# Reading a minibinder's interface with ribosomal protein uL18

Target, bacterial large ribosomal subunit protein uL18: MPNSIESRLRRARQTRAKIAELKVVRLAIHRSNSHIYAQLIDGSGSKVLASASTLEPELRKELPNGGTVTAAAVVGKRVAEKARGLGIETVAFDRSGFKYHGRVKALADAARENGLKF

Starting minibinder, 80 residues: MDEFREFVRFLLLEIYQRYGLPKPSPEREERLYALADRMKDDESRDRFMDLAARYVYSANPAEKEKIMERIEAGAERILQ

Co-folded model of the target and the binder:
């Protein structure tokens, strides 16, 4: 009885910790002079759930210069729309060491305007 | 850890997922990451992003087994 109860409680704590880790979706970005790429990554880091970037063929047509604040905002909107389609509302923003200004800020602002919370 | 290497890891993961590819050997992964680590400027990183994104957005399923070889060969060309 006592060992059985303790085993169940330990397993429950382990399960809850695992669920909490798996619930934190990351919005990770990377940019270069010509492009910006945004990925939604599951909490375990083992799966990319969706992505958007200036490298998408349709965005290359509409935005020949992928290195602009305007292009970054479009990517932010698109990744937020894809997140909504997956039922993802809250994310952790991972700017991957890039400073929070310019294109990174524009992407983040557009993602928030389009439904992501972070 | 280098932010570009981390980005390359997730970009390759996205490609693996899209094509249902098996995990590459540790040796192939290590070679590709070593190439990515040598890309220290925006020009080489831009060219790699452009190269790899072709496989994220435009797929030829008949050639999926060669994707990693082609990415590796393209990375080598970028560094020449």
């Amino acid at each position: 009885m006592p060992n059985s109860i303790e085993s169940r409680l330990r397993r429950a704590r382990q399960t809850r910790a695992k669920i909490a880790e798996l619930k934190v979706v990351r919005l990770a970005i990377h940019r270069s002079n010509s492009h910006i790429y945004a990925q939604l990554i599951d909490g375990s880091g083992s799966k990319v759930l969706a992505s958007a970037s200036t490298l998408e063929p349709e965005l290359r047509k509409e935005l020949p210069n992928g290195g602009t604040v305007t292009a970054a905002a479009v990517v932010g909107k698109r990744v937020a729309e894809k997140a909504r389609g997956l039922g993802i509302e809250t994310v952790a923003f991972d700017r991957s060491g890039f400073k929070y200004h310019g294109r990174v800020k524009a992407l983040a602002d557009a993602a928030r305007e389009n439904g992501l919370k972070f | 850890m280098d932010e570009f290497r981390e980005f390359v890891r997730f970009l390759l993961l996205e490609i693996y997922q899209r094509y249902g590819l098996p995990k590459p050997s540790p040796e192939r992964e290590e070679r590709l990451y070593a190439l990515a680590d040598r890309m220290k400027d925006d020009e080489s990183r831009d060219r790699f992003m452009d190269l790899a994104a072709r496989y994220v957005y435009s797929a030829n399923p008949a050639e999926k087994e060669k994707i990693m070889e082609r990415i590796e060969a393209g990375a080598e060309r970028i560094l020449q």

The site centres on target strands carrying His30, Ser32, Tyr37, Gln39, Ile41 and Ser51, flanked by loops carrying Asn33, Val48, Leu55 and Ser96. The binder meets it with helices 1 and 3 and a loop. Structures and binding outcomes here are computed by a model that assesses predicted interfaces; none is measured.

Each step alters the template, the best design so far, and its changes carry forward only if they improve on it.

## Step 1: E14W + D42N

Binder Glu14 hydrogen-bonds to target Tyr37, Gln39 and Ser51, and binder Asp42 to target Asn33. What do tryptophan and asparagine do here?

Prediction: The modelled interaction gets much weaker. Trp14 retains only packing against target Val48, and Asn42 grazes Asn33. A bulky indole probably cannot replace a carboxylate that accepts hydrogen bonds from several directions.

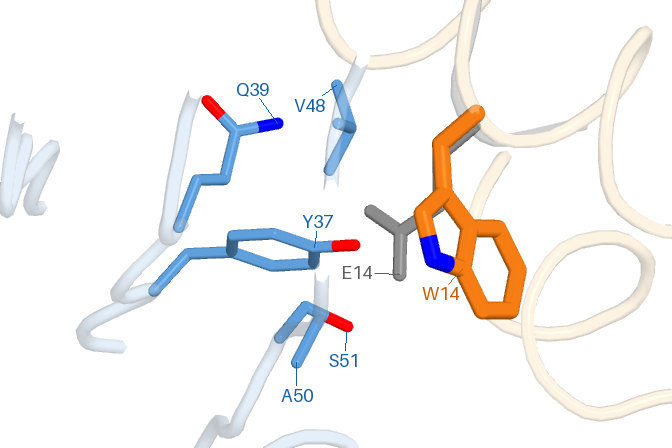
E14W near target Tyr37, Gln39 and Ser51, with the old side chain gray, the new one orange and target residues blue. Here and below, any dashes link polar atoms that lie close in one sampled model; only those that persist from model to model count as bonds in the text.

## Step 2: F10Q + E14L

Binder Phe10 rests against target Arg26, Ile41, Gly45 and Val48, a helical turn from Glu14's hydrogen bonds. What if these positions trade polarity?

Prediction: Predicted binding is far weaker. Gln10 touches Ile41 and hydrogen-bonds to target His30, while Leu14 only meets Val48. New bonds here and elsewhere apparently cannot offset the lost glutamate network and helix 1 packing.

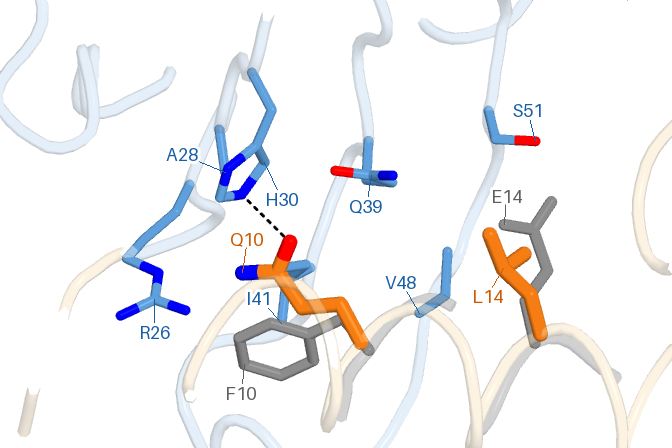
F10Q + E14L beside target His30, Gln39, Ile41 and Val48.

## Step 3: D42V + M49T

In helix 3, Asp42 bonds to target Asn33 and Met49 lies against target His30 and Leu55. How do short, branched replacements fare?

Prediction: They are expected to reduce affinity. Val42 has no lasting contact, and Thr49 only brushes His30. Threonine likely lacks methionine's reach, while valine's side chain cannot hydrogen-bond.

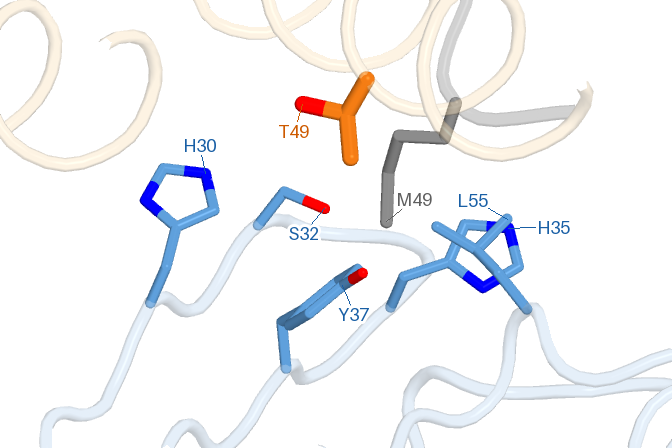
M49T with target His30, Tyr37 and Leu55.

## Step 4: D46N + A53E

Binder Asp46 hydrogen-bonds to target Ser32 and Ser34, and binder Ala53 touches target Leu55. What follows from moving the negative charge along helix 3?

Prediction: Predicted affinity is much lower. The binder cannot be placed reliably, so its new contacts are unknown. Asparagine may accept hydrogen bonds less strongly, and a charge beside leucine may be costly.

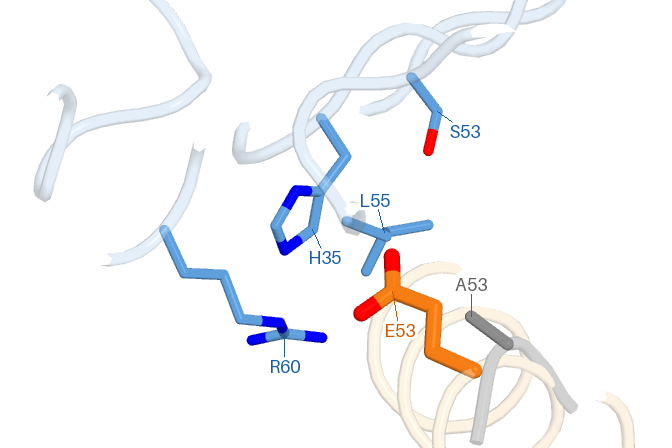
A53E overlaid on the template's pose, near target His35, Leu55 and Arg60.

## Step 5: E3P + E14I

Binder Glu3 lies against target Ser96 and Phe98, while binder Glu14 bonds to the strands. Do proline and isoleucine suit these spots?

Prediction: This variant is predicted to bind far more weakly. Pro3 keeps only Ser96, and Ile14 only target Val48. Every Glu14 replacement loses the same hydrogen bonds, suggesting that they matter, although each comes with another change.

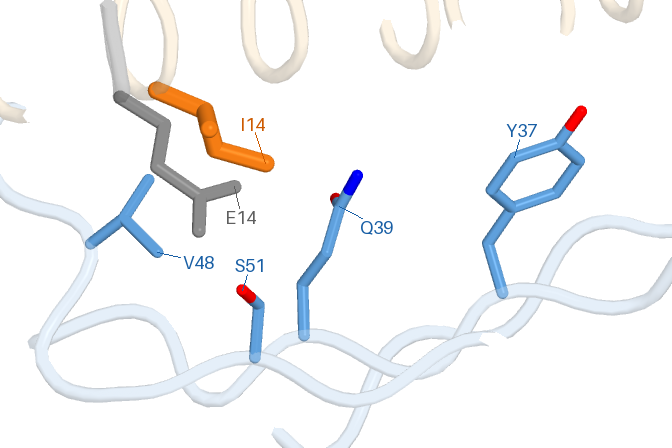
E14I among target Tyr37, Gln39, Val48 and Ser51.

## Step 6: Q17E + D46E

Binder Gln17 touches target Lys47 and Val48, bonding to the latter's backbone, and binder Asp46 engages target Ser32 and Ser34. What if both become glutamate?

Prediction: The modelled interaction weakens greatly, with no dependable binding arrangement. Glutamate lacks glutamine's hydrogen-bond donor and is longer than aspartate; either difference could disturb the fit.

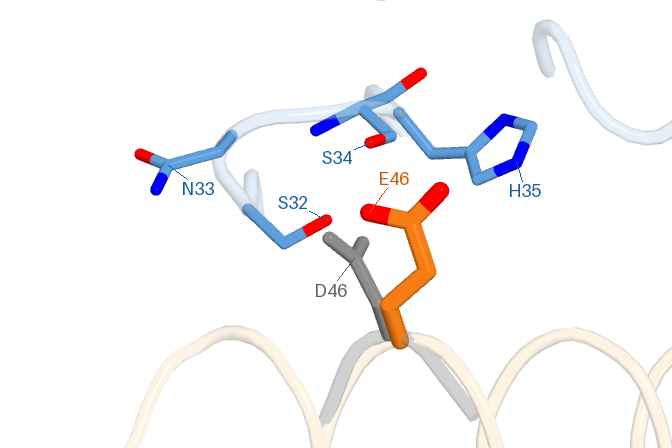
D46E superimposed on the template's pose, beside target Ser32, Asn33 and Ser34.

## Step 7: A53I + S58L

Binder Ala53 touches target Leu55, whereas Ser58 in the binder's loop makes no regular contact. What do larger hydrophobic residues bring?

Prediction: Predicted binding is stronger, and this design becomes the template. Ile53 reaches target Tyr37 as well as Leu55, plausibly filling space that alanine leaves open. Leu58 remains uninvolved, though an indirect contribution is possible. Binder Asp46 now rests on target Ser32 and bonds to the backbone of target Asn33.

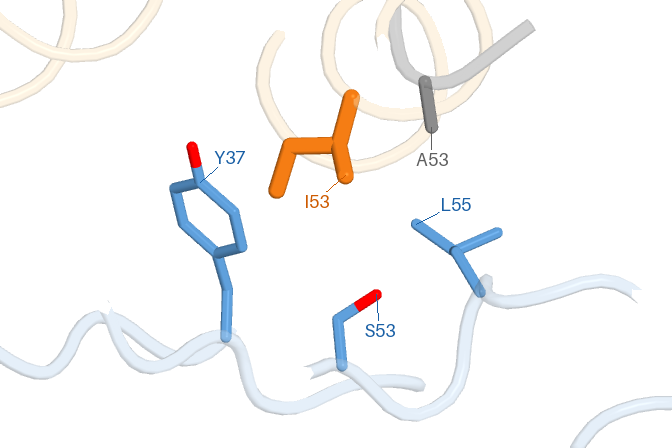
A53I with target Tyr37, Ser53 and Leu55.

## Step 8: L13F + I53M

Binder Leu13 lies along target Ser46, Lys47 and Val48, and binder Ile53 against target Tyr37 and Leu55. How do other hydrophobic shapes compare?

Prediction: They are expected to reduce affinity sharply. Phe13 loses Lys47 and Met53 loses Leu55, each keeping its other partners. Shape seems to matter beyond hydrophobicity alone.

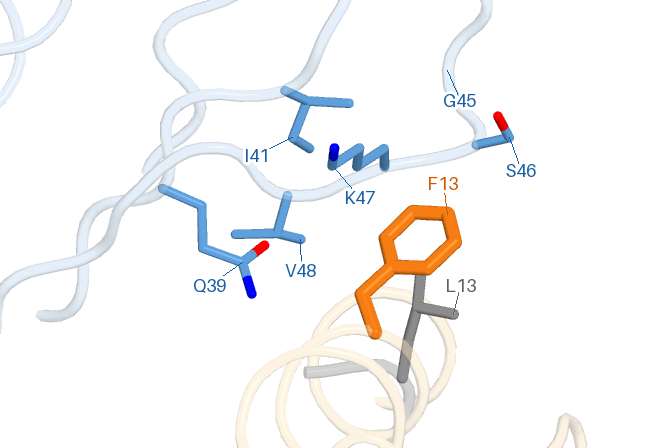
L13F beside target Ser46, Lys47 and Val48.

## Step 9: D46T + D50E

Binder Asp46 bonds to target Asn33's backbone, while binder Asp50 bonds to target Ser32 and touches target His35. What do threonine and glutamate offer?

Prediction: Predicted affinity is far lower. Thr46 still touches Ser32, and Glu50 His35, but the hydrogen bonds disappear. They probably depend on aspartate's particular reach and geometry.

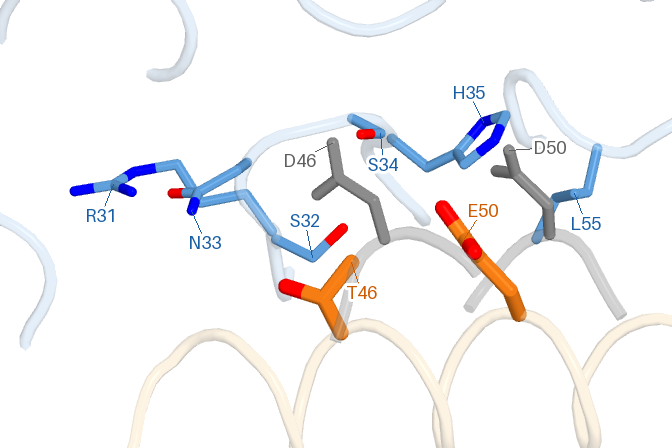
D46T + D50E near target Ser32, Asn33 and His35.

## Step 10: Q17E + D50I

Binder Gln17 bonds to target Val48's backbone, and binder Asp50 to target Ser32. What happens when one gains a charge and the other turns hydrophobic?

Prediction: The design is predicted to bind much more weakly. The binder shifts, leaving Glu17 skimming target Lys47 and Val48, and Ile50 against target His35 and Leu55. Binder Leu13 also loses packing, so the original hydrogen bonds may help position the helices.

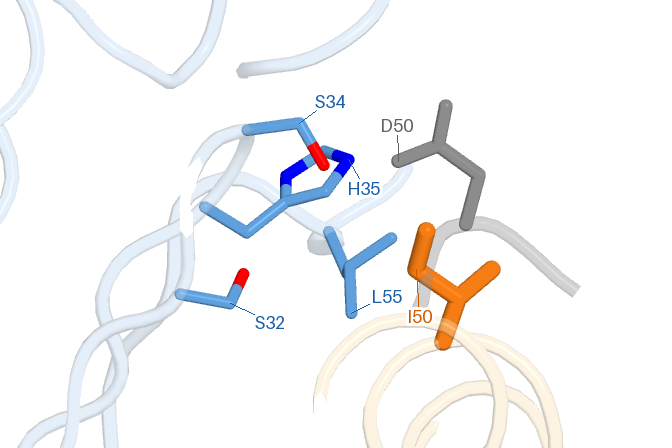
D50I with target Ser32, His35 and Leu55.

## Step 11: D46E + Y55I

Binder Asp46 meets target Ser32 and Asn33, while binder Tyr55 has no consistent target partner. How do glutamate and isoleucine perform?

Prediction: Modelled binding is much weaker, which the contacts do not readily explain: Glu46 still touches Ser32 and bonds to Asn33, and binder Tyr57 gains hydrogen bonds. One possible cost is binder Met49 losing target His30, His35 and Ile36.

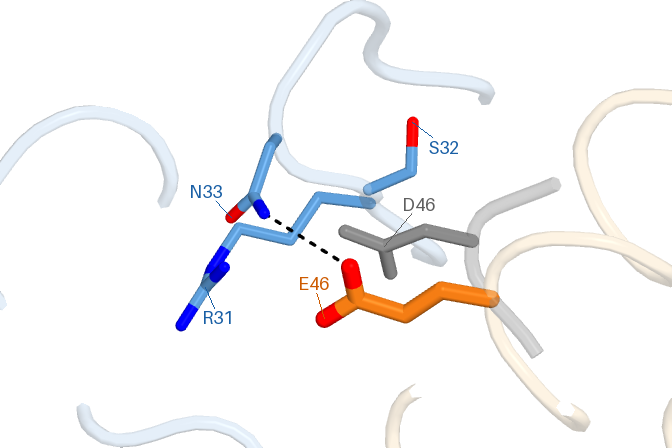
D46E beside target Arg31, Ser32 and Asn33.

## Step 12: L13A + Y57M

Binder Leu13 covers the target's Val48 loop. Binder Tyr57 bonds to target Ser53 and lies across target Leu55, Glu56 and Pro57. What do smaller residues do?

Prediction: Expected affinity drops steeply, and the binder's placement becomes uncertain. Alanine probably buries less surface, while methionine supplies neither tyrosine's ring nor its hydroxyl.

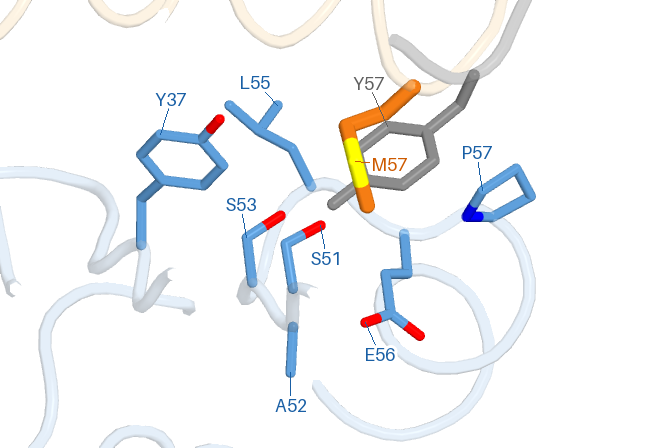
Y57M overlaid on the template's pose, near target Ser53, Leu55 and Pro57.

## Step 13: L13H + R54P

Binder Leu13 contacts the same loop, and binder Arg54 touches target Leu55 near the similarly charged target Arg60. What follows with histidine and proline?

Prediction: The modelled interaction gets far weaker. The binder moves, and His13 has no persistent contact, though Pro54 keeps Leu55. Lost packing or proline's distortion of helix 3 may outweigh any relief from repulsion.

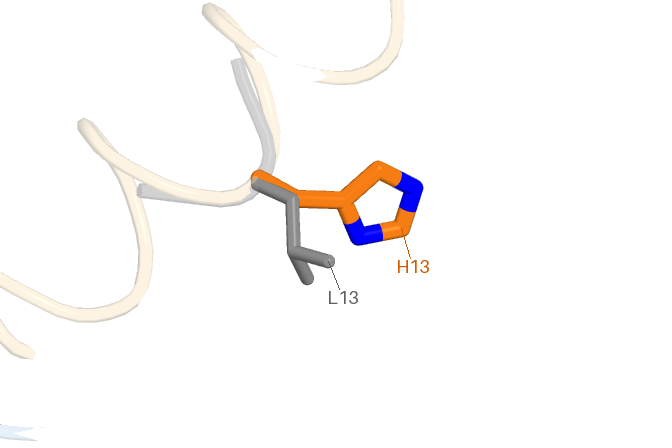
L13H, with the old binder overlaid on the new pose and no target residues drawn.

## Step 14: F10S + L11R

Binder Phe10 touches target Arg26, Ile41 and Gly45, its backbone bonding to target Gln39. Binder Leu11 rests on target Tyr37. How do polar replacements fare?

Prediction: Predicted binding is much weaker. Ser10 adds a side-chain bond to Gln39, but Arg11 exchanges Tyr37 for Gln39, and binder Glu14 loses its Tyr37 bond. Disruption around that tyrosine is a plausible cause.

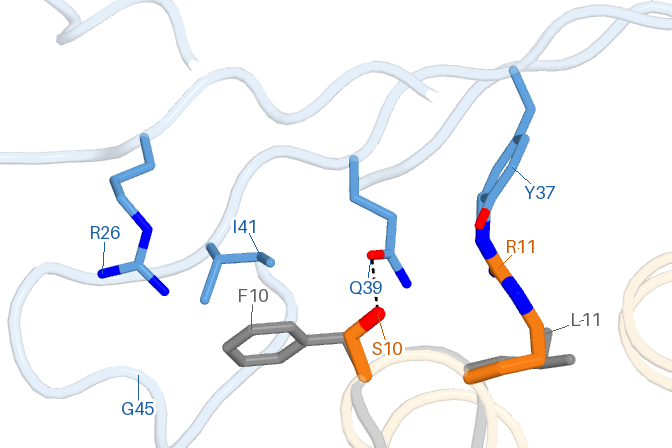
F10S + L11R among target Arg26, Tyr37, Gln39 and Ile41.

## Step 15: F7I + I53L

Binder Phe7 sits against target His30 and Tyr37, and binder Ile53 against target Tyr37 and Leu55. What comes of these nonpolar substitutions?

Prediction: They are expected to reduce affinity greatly. Ile7 keeps His30 but trades Tyr37 for target Ser96, while Leu53 retains its partners. Losing aromatic packing may matter, but the contacts hardly explain so large an effect.

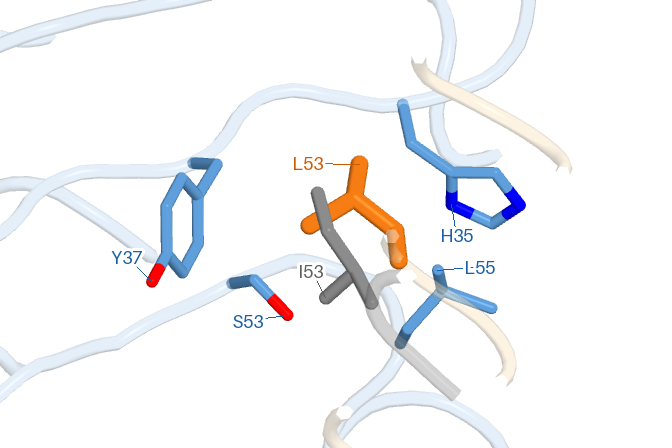
I53L with target His35, Tyr37 and Leu55.

## Step 16: F10W + D50N

Binder Phe10 lies among target Arg26, Ile41 and Gly45, and binder Asp50 bonds to target Ser32. What about a larger ring and a neutral amide?

Prediction: Predicted affinity is much lower, and no trustworthy complex emerges. Tryptophan may crowd the site, or asparagine may hold Ser32 less well.

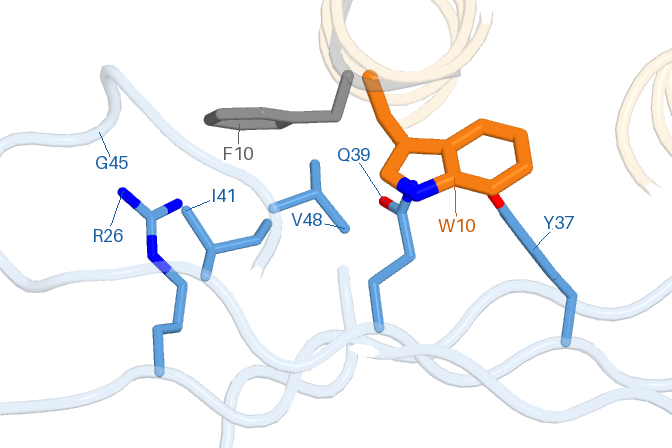
F10W superimposed on the template's pose, near target Arg26, Gln39 and Ile41.

## Step 17: E3H + F10T

Binder Glu3 touches target Ser96, while binder Phe10 meets target Arg26, Gln39, Ile41 and Gly45. What do histidine and threonine do?

Prediction: The variant is predicted to bind more tightly and becomes the template. His3 touches target Ser96 and Gly97. Thr10 bonds to Gln39 through backbone and side chain, as serine does, but also packs against Ile41. Its hydroxyl and methyl may suit this mixed surface, though either change could account for the gain.

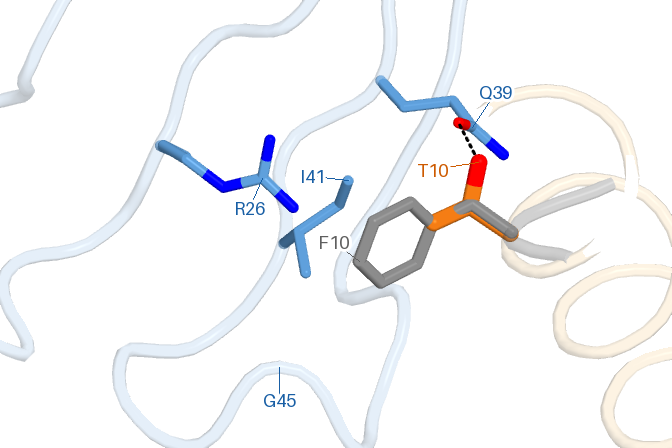
F10T beside target Arg26, Gln39, Ile41 and Gly45.

## What uL18 wants from a binder

The best design, with higher predicted affinity than the start and a confidently modelled interface, carries E3H + F10T + A53I + S58L: MDHFREFVRTLLLEIYQRYGLPKPSPEREERLYALADRMKDDESRDRFMDLAIRYVYLANPAEKEKIMERIEAGAERILQ

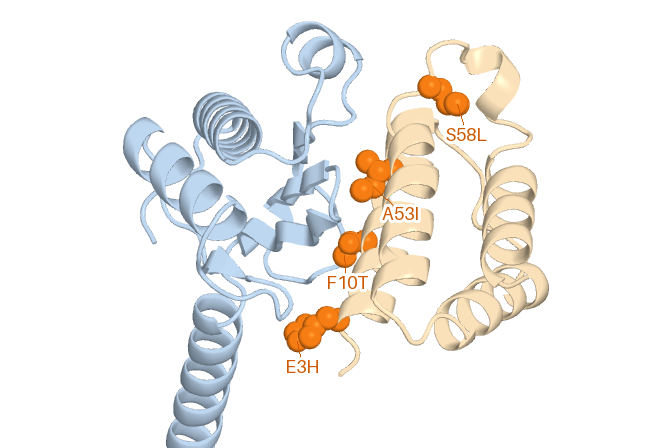
The final complex, with the target pale blue, the binder pale orange and side chains that differ from the start as orange spheres.

Because changes always come in pairs, preferences at single positions are inferences. On binder helix 1, the predictions favor Glu14's carboxylate for target Tyr37, Gln39 and Ser51, with aromatic Phe7 and aliphatic Leu11 against that tyrosine. Binder Leu13 and the amide of Gln17 suit the target's Val48 loop. Position 10 needs no ring: threonine, combining hydrogen bonding with packing, is favored alongside His3.

On helix 3, they favor short carboxylates at 46 and 50 beside target Ser32 and Asn33, methionine's reach at 49, and isoleucine at 53 against target Tyr37 and Leu55. The ring of binder Tyr57 extends that packing along the target's loop.

The predictions disfavor designs that put hydrophobic residues at 14, add charge at 11, 17 or 53, enlarge Phe10, replace Leu13, Asp46 or Asp50, or introduce proline into helix 3. Even conservative substitutions accompany large predicted losses, so side-chain length and branching deserve as much attention as polarity.